Student: The target is the molybdopterin synthase sulfur carrier subunit from Leeuwenhoekiella: MLIRPKLWLKYKRLFNMEVTLKYFGQLVDVMGSHEEIRSIKAQNTQELLEHLQAQYAISHIPFQLAINQKLVDAEENVKLNEGDVVALLPPYAGG

The starting design is a 90-residue minibinder: DEEGIDYAVDIDEDIRLLVDKKNKEVIIVTRDGGRIYKDYISITSEGVRLAKIQLLVFAKSSGLNKSKEFKEAMRLLDKILEEAEAEEAQ

Predicted starting complex, target first:
């Protein structure tokens, strides 16, 4: 039953992809840079956020995502592609 | 008014957009709990589009995304974006 194309698609999900992450505002302090190119296993925005929250103390900082200069709805889980530019955009954090 | 800045738009007391054409940067200045954050974004078509989105996110969180000052800032960024796109097309 498992046809080679279906197995190959499963393996494709295991490959890393490179994305550019851009950070703004308070996130720059936490992440230590304004931007980085990162090799990730995540295939969508939900997986990316989960990965970042596991590695950094960002779970208490709200932010929105933009992919290739297009704002993503906070409830939306959007597919990531090789070479995507993902911006993490915190809201105004004034007191 | 900062010296060396070509354009400045104060959206409110805690959110300011600056354009520095000499260094080819857009600067978004925010104040949070007495701390000043400055986001320096290169004036390229990609950078200016990101600056617009970040400024929108800041303004929406403060309820300012429909103010005349915010709209003025967006018009300024649209002009800067158009100029950047024209240069990149050369």
């Amino acid at each position: 039953m498992l046809i080679r194309p279906k197995l190959w698609l499963k393996y494709k999900r295991l490959f890393n992809m490179e994305v550019t992450l851009k950070y703004f505002g308070q996130l720059v302090d936490v992440m230590g840079s304004h931007e980085e190119i990162r090799s990730i296993k995540a295939q969508n925005t939900q997986e990316l956020l989960e990965h970042l929250q596991a590695q950094y103390a960002i779970s208490h900082i709200p932010f929105q995502l933009a992919i290739n200069q297009k704002l993503v709805d906070a409830e939306e889980n959007v597919k990531l592609n090789e070479g995507d530019v993902v911006a993490l955009l915190p809201p105004y954090a004034g007191g | 008014d900062e010296e060396g800045i070509d354009y400045a738009v104060d959206i409110d007391e805690d959110i300011r957009l600056l354009v520095d054409k000499k260094n080819k940067e857009v600067i978004i200045v925010t104040r949070d709990g007495g701390r000043i954050y400055k986001d320096y974004i290169s004036i390229t078509s990609e950078g200016v589009r990101l600056a617009k989105i970040q400024l929108l996110v800041f303004a929406k969180s403060s309820g300012l995304n429909k103010s005349k000052e915010f709209k003025e800032a967006m018009r300024l960024l649209d002009k800067i974006l158009e100029e950047a796109e024209a240069e990149e097309a050369q």

Where do they meet?

Tutor: The binder's first helix lies against target residues including Lys22, Gln69, Leu71, Leu89 and Pro91, while its strands reach the target's Phe24, Gly25 and Tyr92. All structures and binding effects here are computed, not measured.

Student: The first round puts leucine in place of Asp39, a binder strand residue that touches target Phe24 and hydrogen-bonds to Gly25's backbone. Does that give the target a stronger partner than the start?

Tutor: No, a far weaker one is predicted, with no reliable bound arrangement. Leucine's side chain cannot hydrogen-bond, which probably removes an anchor.

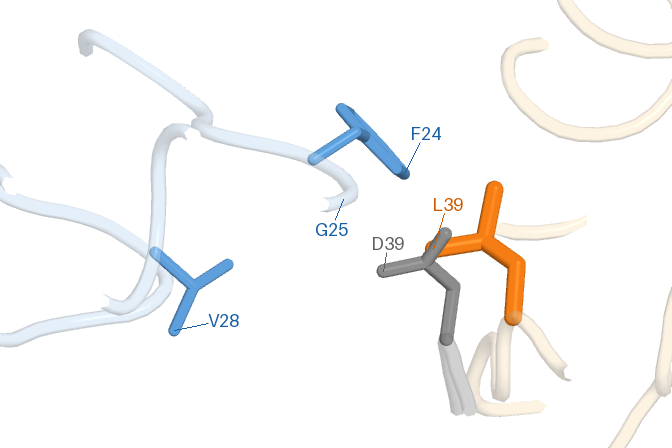
Leucine in place of Asp39 near target Phe24 and Gly25, with the old side chain gray, the new one orange and target residues blue. Here and below, any dashes link polar atoms that lie close in one sampled model; some don't hold up in repeat predictions, and the text doesn't count them.

Student: Tyr37, on the same strand, rests against target Gly25 and Gln26. Does phenylalanine in its place reduce the binder's hold?

Tutor: No, the predicted hold is about the same. Phenylalanine only grazes target Asp29, and binder Ile53 leaves target Leu89, yet the hydroxyl seems dispensable. Tyrosine stays.

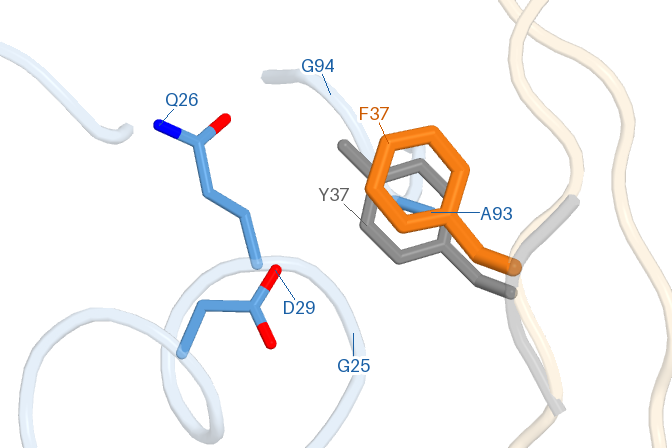
Phenylalanine in place of Tyr37 near target Gly25, Gln26 and Asp29.

Student: Phe58, on the binder's helix, contacts target Pro91 and Tyr92. Describe binding with methionine in its place.

Tutor: It is predicted to be far tighter, making this the running best. Methionine keeps only Pro91, while binder Val57 gains target Gln64. A flexible chain may let the helix settle better than a rigid ring does.

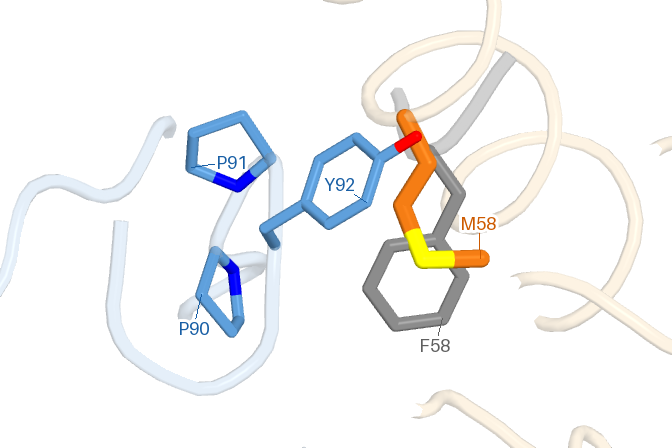
Methionine in place of Phe58 near target Pro91 and Tyr92.

Student: Asp12, on the binder's first strand, just brushes target Tyr92. With methionine in its place, which way would binding move?

Tutor: Probably nowhere; the prediction stays flat. Methionine finds no lasting contact, though binder Asp32 gains a hydrogen bond to target Ala93's backbone. The swap is dropped.

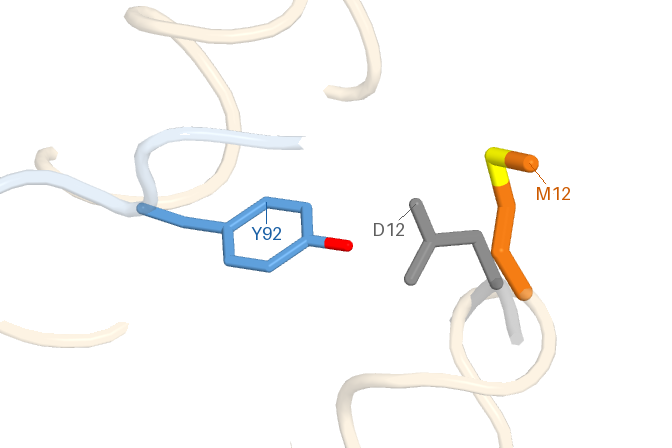
Methionine in place of Asp12 near target Tyr92.

Student: Would asparagine in place of Tyr37, which lies against target Gly25 and Gln26, change binding?

Tutor: Yes, weaker binding is expected. Asparagine touches only Gly25. Since phenylalanine is tolerated, aromatic bulk may matter more here than polarity.

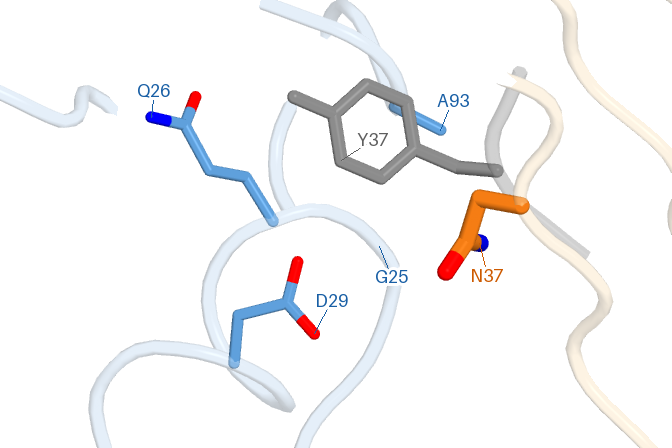
Asparagine in place of Tyr37 near target Gly25 and Gln26.

Student: Arg49, on the binder's helix, leans on target Gln69. True or false: with methionine in its place, binding suffers.

Tutor: False; modelled binding is just as good. Methionine also meets Gln69, suggesting that the contact needs no charge. Arginine stays.

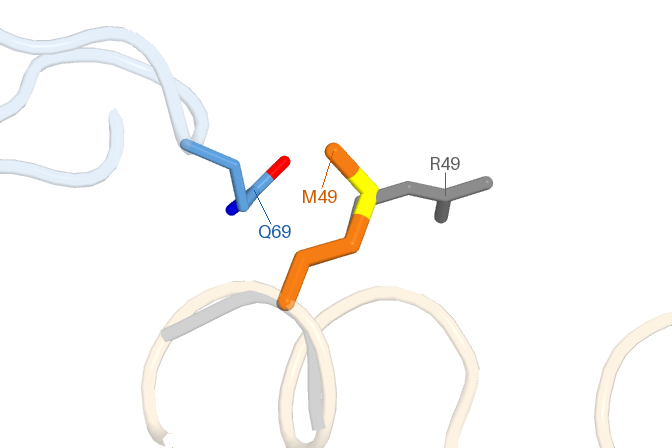
Methionine in place of Arg49 near target Gln69.

Student: Asp14, in a binder loop, touches target Tyr92. Does tyrosine in its place make a stronger partner than the running best?

Tutor: No, an equivalent one is predicted, so aspartate remains. The ring meets target Gly94 and Gly95 instead, perhaps an even trade.

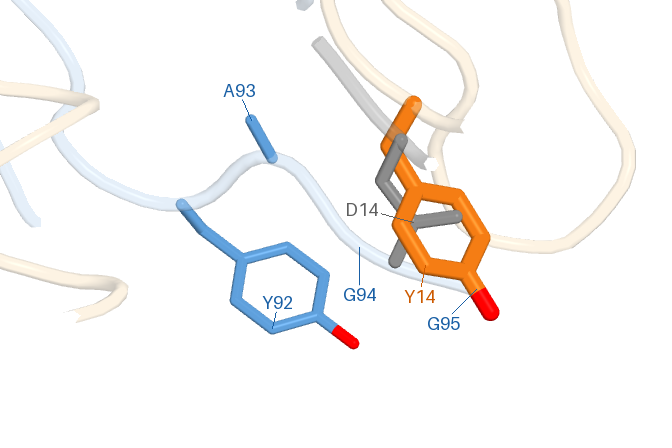
Tyrosine in place of Asp14 near target Tyr92, Gly94 and Gly95.

Student: Gln54, on the binder's helix, contacts target Phe24 and Leu89 and hydrogen-bonds to Pro90's backbone. Does phenylalanine in its place loosen the hold?

Tutor: No, the computed hold is essentially unaffected. The ring touches target Phe24, Leu89, Pro90 and Tyr92. That may offset losing the hydrogen bond and the contacts of binder Ile15 with Tyr92 and binder Ile53 with Leu89. Glutamine stays.

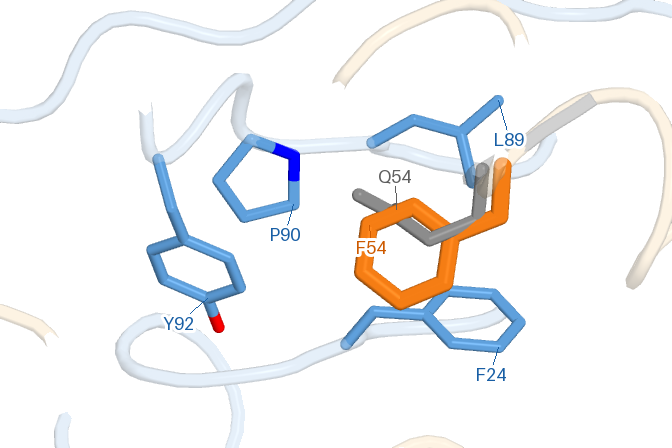
Phenylalanine in place of Gln54 near target Phe24, Leu89, Pro90 and Tyr92.

Student: Neighboring Ile53 sits against target Gln69, Leu71 and Leu89. How does leucine in its place compare?

Tutor: It is predicted to bind more tightly and joins Met58 in the running best. Leucine touches just Gln69 and Leu71, so contacts don't explain the gain. Its greater preference for helices might.

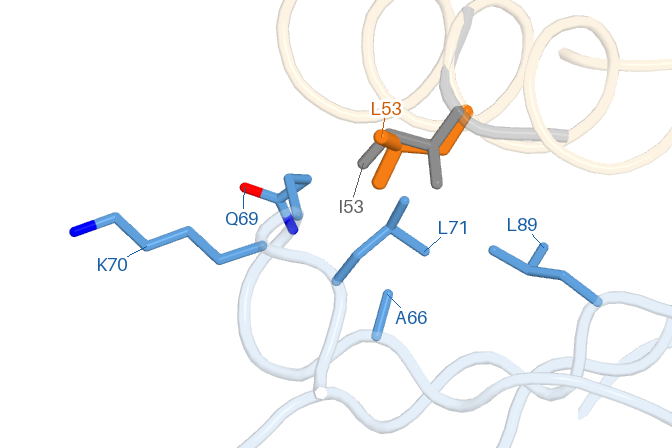
Leucine in place of Ile53 near target Gln69, Leu71 and Leu89.

Student: Suppose the running best acquires methionine in place of Leu50, a helix residue touching target Lys22 and Gln69. Where does binding go?

Tutor: Downward, by prediction. Methionine keeps Gln69 but exchanges Lys22 for target Ala87. Leucine's branched shape may fit this spot better.

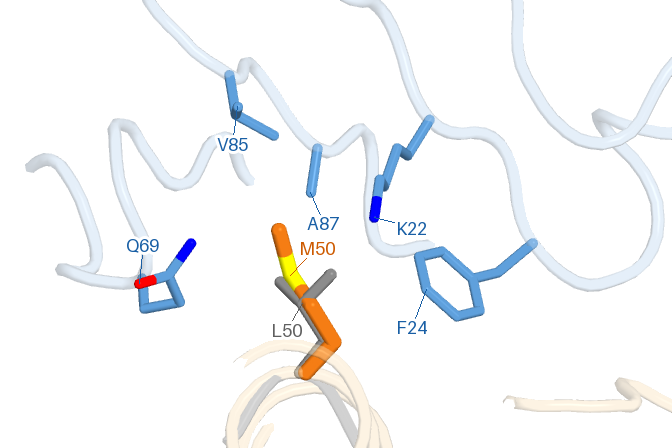
Methionine in place of Leu50 near target Lys22, Gln69 and Ala87.

Student: Binder Asp12 has no stable target contact in this round. Would leucine in its place make any difference?

Tutor: Yes, predicted binding is far weaker, and no dependable pose emerges. Contacts don't explain this, and neither does lost charge alone, since methionine is tolerated.

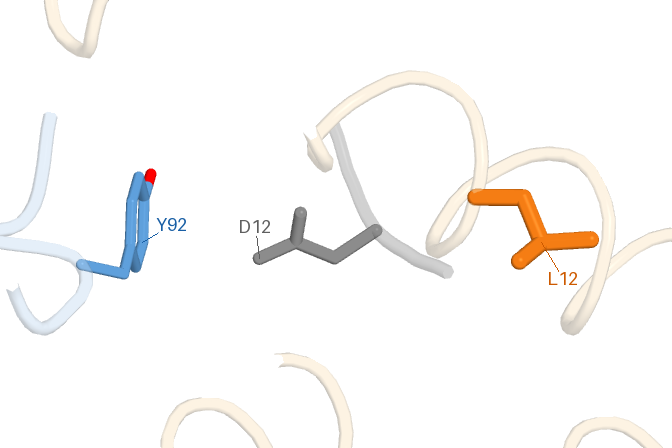
Leucine in place of Asp12 near target Tyr92, with the variant laid onto the earlier design's pose.

Student: True or false: proline in place of Asp39, which touches target Phe24 and hydrogen-bonds to Gly25, leaves binding poorer.

Tutor: True, far poorer in the prediction. Proline keeps Phe24 but lacks the hydrogen bond, and binder Glu46 loses its salt bridge to target Lys22. As with leucine here, the missing hydrogen bond is a likely cause; proline may also distort the strand.

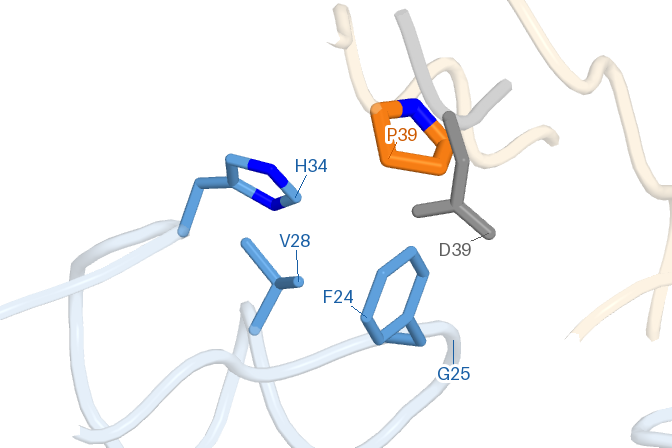
Proline in place of Asp39 near target Phe24 and Gly25.

Student: Ile41, further along that binder strand, also touches target Phe24. Does glutamate in its place make a stronger partner?

Tutor: No, a comparable one is expected. Glutamate keeps Phe24 and forms a salt bridge with target Lys22 while binder Glu46 loses its own, so the changes probably cancel. Isoleucine stays.

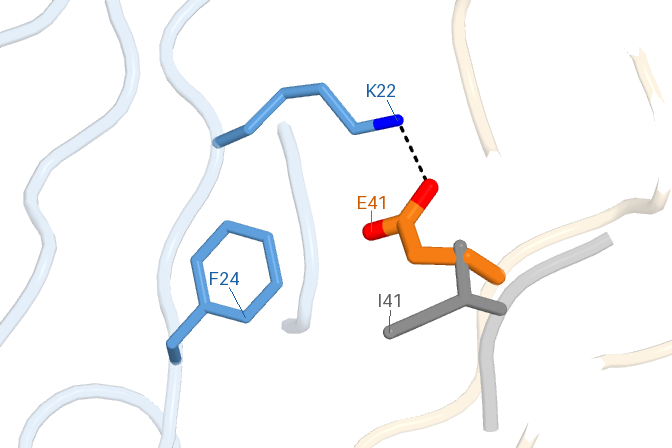
Glutamate in place of Ile41 near target Lys22 and Phe24.

Student: Val57, on the binder's helix, nestles against target Gln64, Leu89 and Pro91. Does phenylalanine in its place reduce the hold?

Tutor: Yes, the modelled hold is greatly reduced. The ring keeps those contacts and adds target Pro90, but may be too bulky for the helix to sit properly.

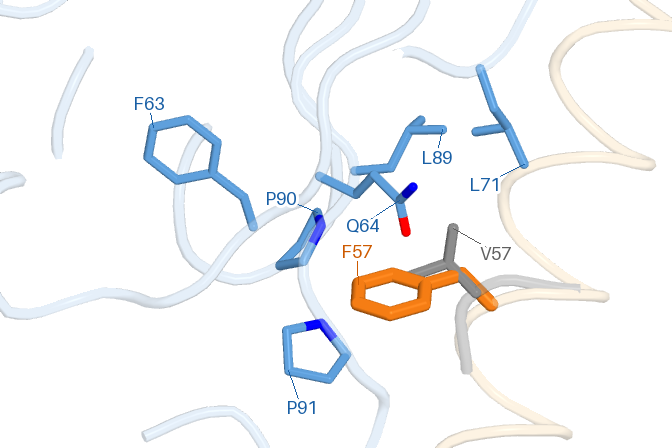
Phenylalanine in place of Val57 near target Gln64, Leu89, Pro90 and Pro91.

Student: Ser62, on the same helix, scarcely reaches target Tyr92. Describe binding with lysine in its place.

Tutor: It is predicted to be tighter, and the swap is kept. Lysine lies against Tyr92, binder Arg31 gains a backbone hydrogen bond to that residue, and binder Asp32 bonds to target Ala93's backbone. The longer side chain may steady the target's tail.

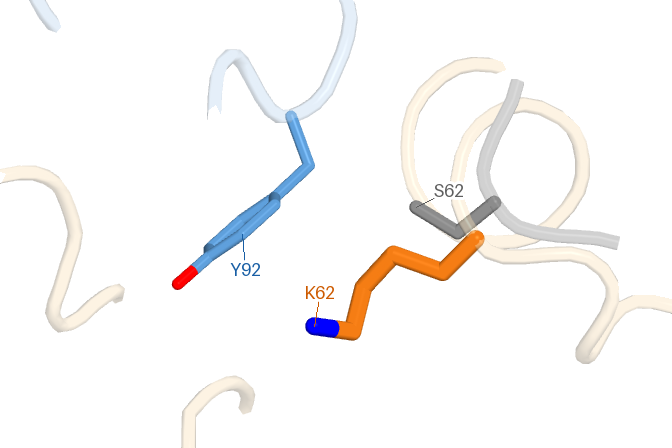
Lysine in place of Ser62 near target Tyr92.

Student: Arg35, on a binder strand, now only skims target Asp29. With asparagine in its place, which way would binding move?

Tutor: Neither way, by prediction. Asparagine makes no persistent contact, suggesting that arginine's light touch contributes little. The running best stands.

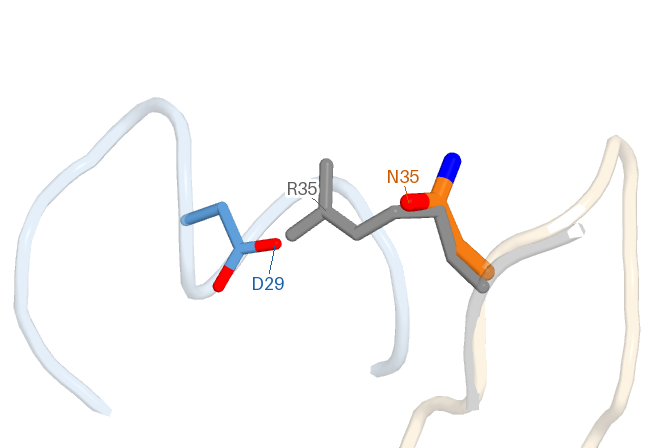
Asparagine in place of Arg35 near target Asp29.

Student: Which design is best overall?

Tutor: The one carrying Leu53, Met58 and Lys62, predicted to bind far better than the start through a confidently modelled interface: DEEGIDYAVDIDEDIRLLVDKKNKEVIIVTRDGGRIYKDYISITSEGVRLAKLQLLVMAKSKGLNKSKEFKEAMRLLDKILEEAEAEEAQ

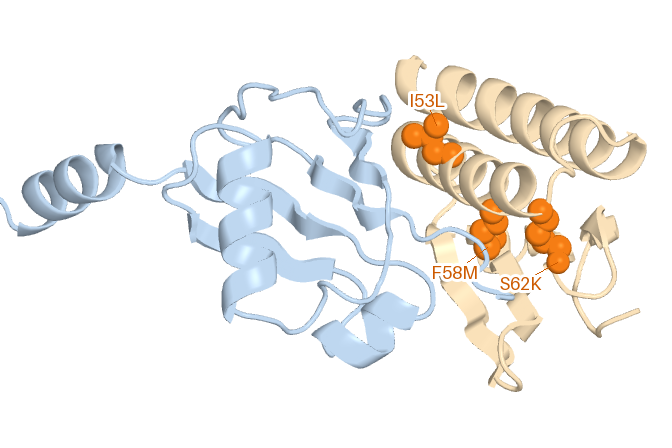
The whole final complex, with the target pale blue, the binder pale orange and side chains that differ from the start as orange spheres.

Student: What does this target want from a binder?

Tutor: The predictions favor nonaromatic, hydrophobic side chains at four binder helix positions: Leu50 against target Lys22 and Gln69, Leu53 against target Leu71, and small Val57 and flexible Met58 against target Pro91. They also favor a long side chain, Lys62, beside target Tyr92, which binder Asp14, Ile15, Thr30, Arg31 and Asp32 help surround.

On the binder's strand facing target Phe24 and Gly25, they favor hydrogen-bonding Asp39 and an aromatic ring at 37. Target Lys22 pairs with a binder glutamate, at either 46 or 41. Binder positions 14, 35, 49 and 54 tolerate the swaps tried without benefit.

The predictions argue against leucine or proline at binder position 39, phenylalanine at 57 or 58, asparagine at 37, methionine at 50 and leucine at 12. Fit appears to matter more than simply touching more of the target.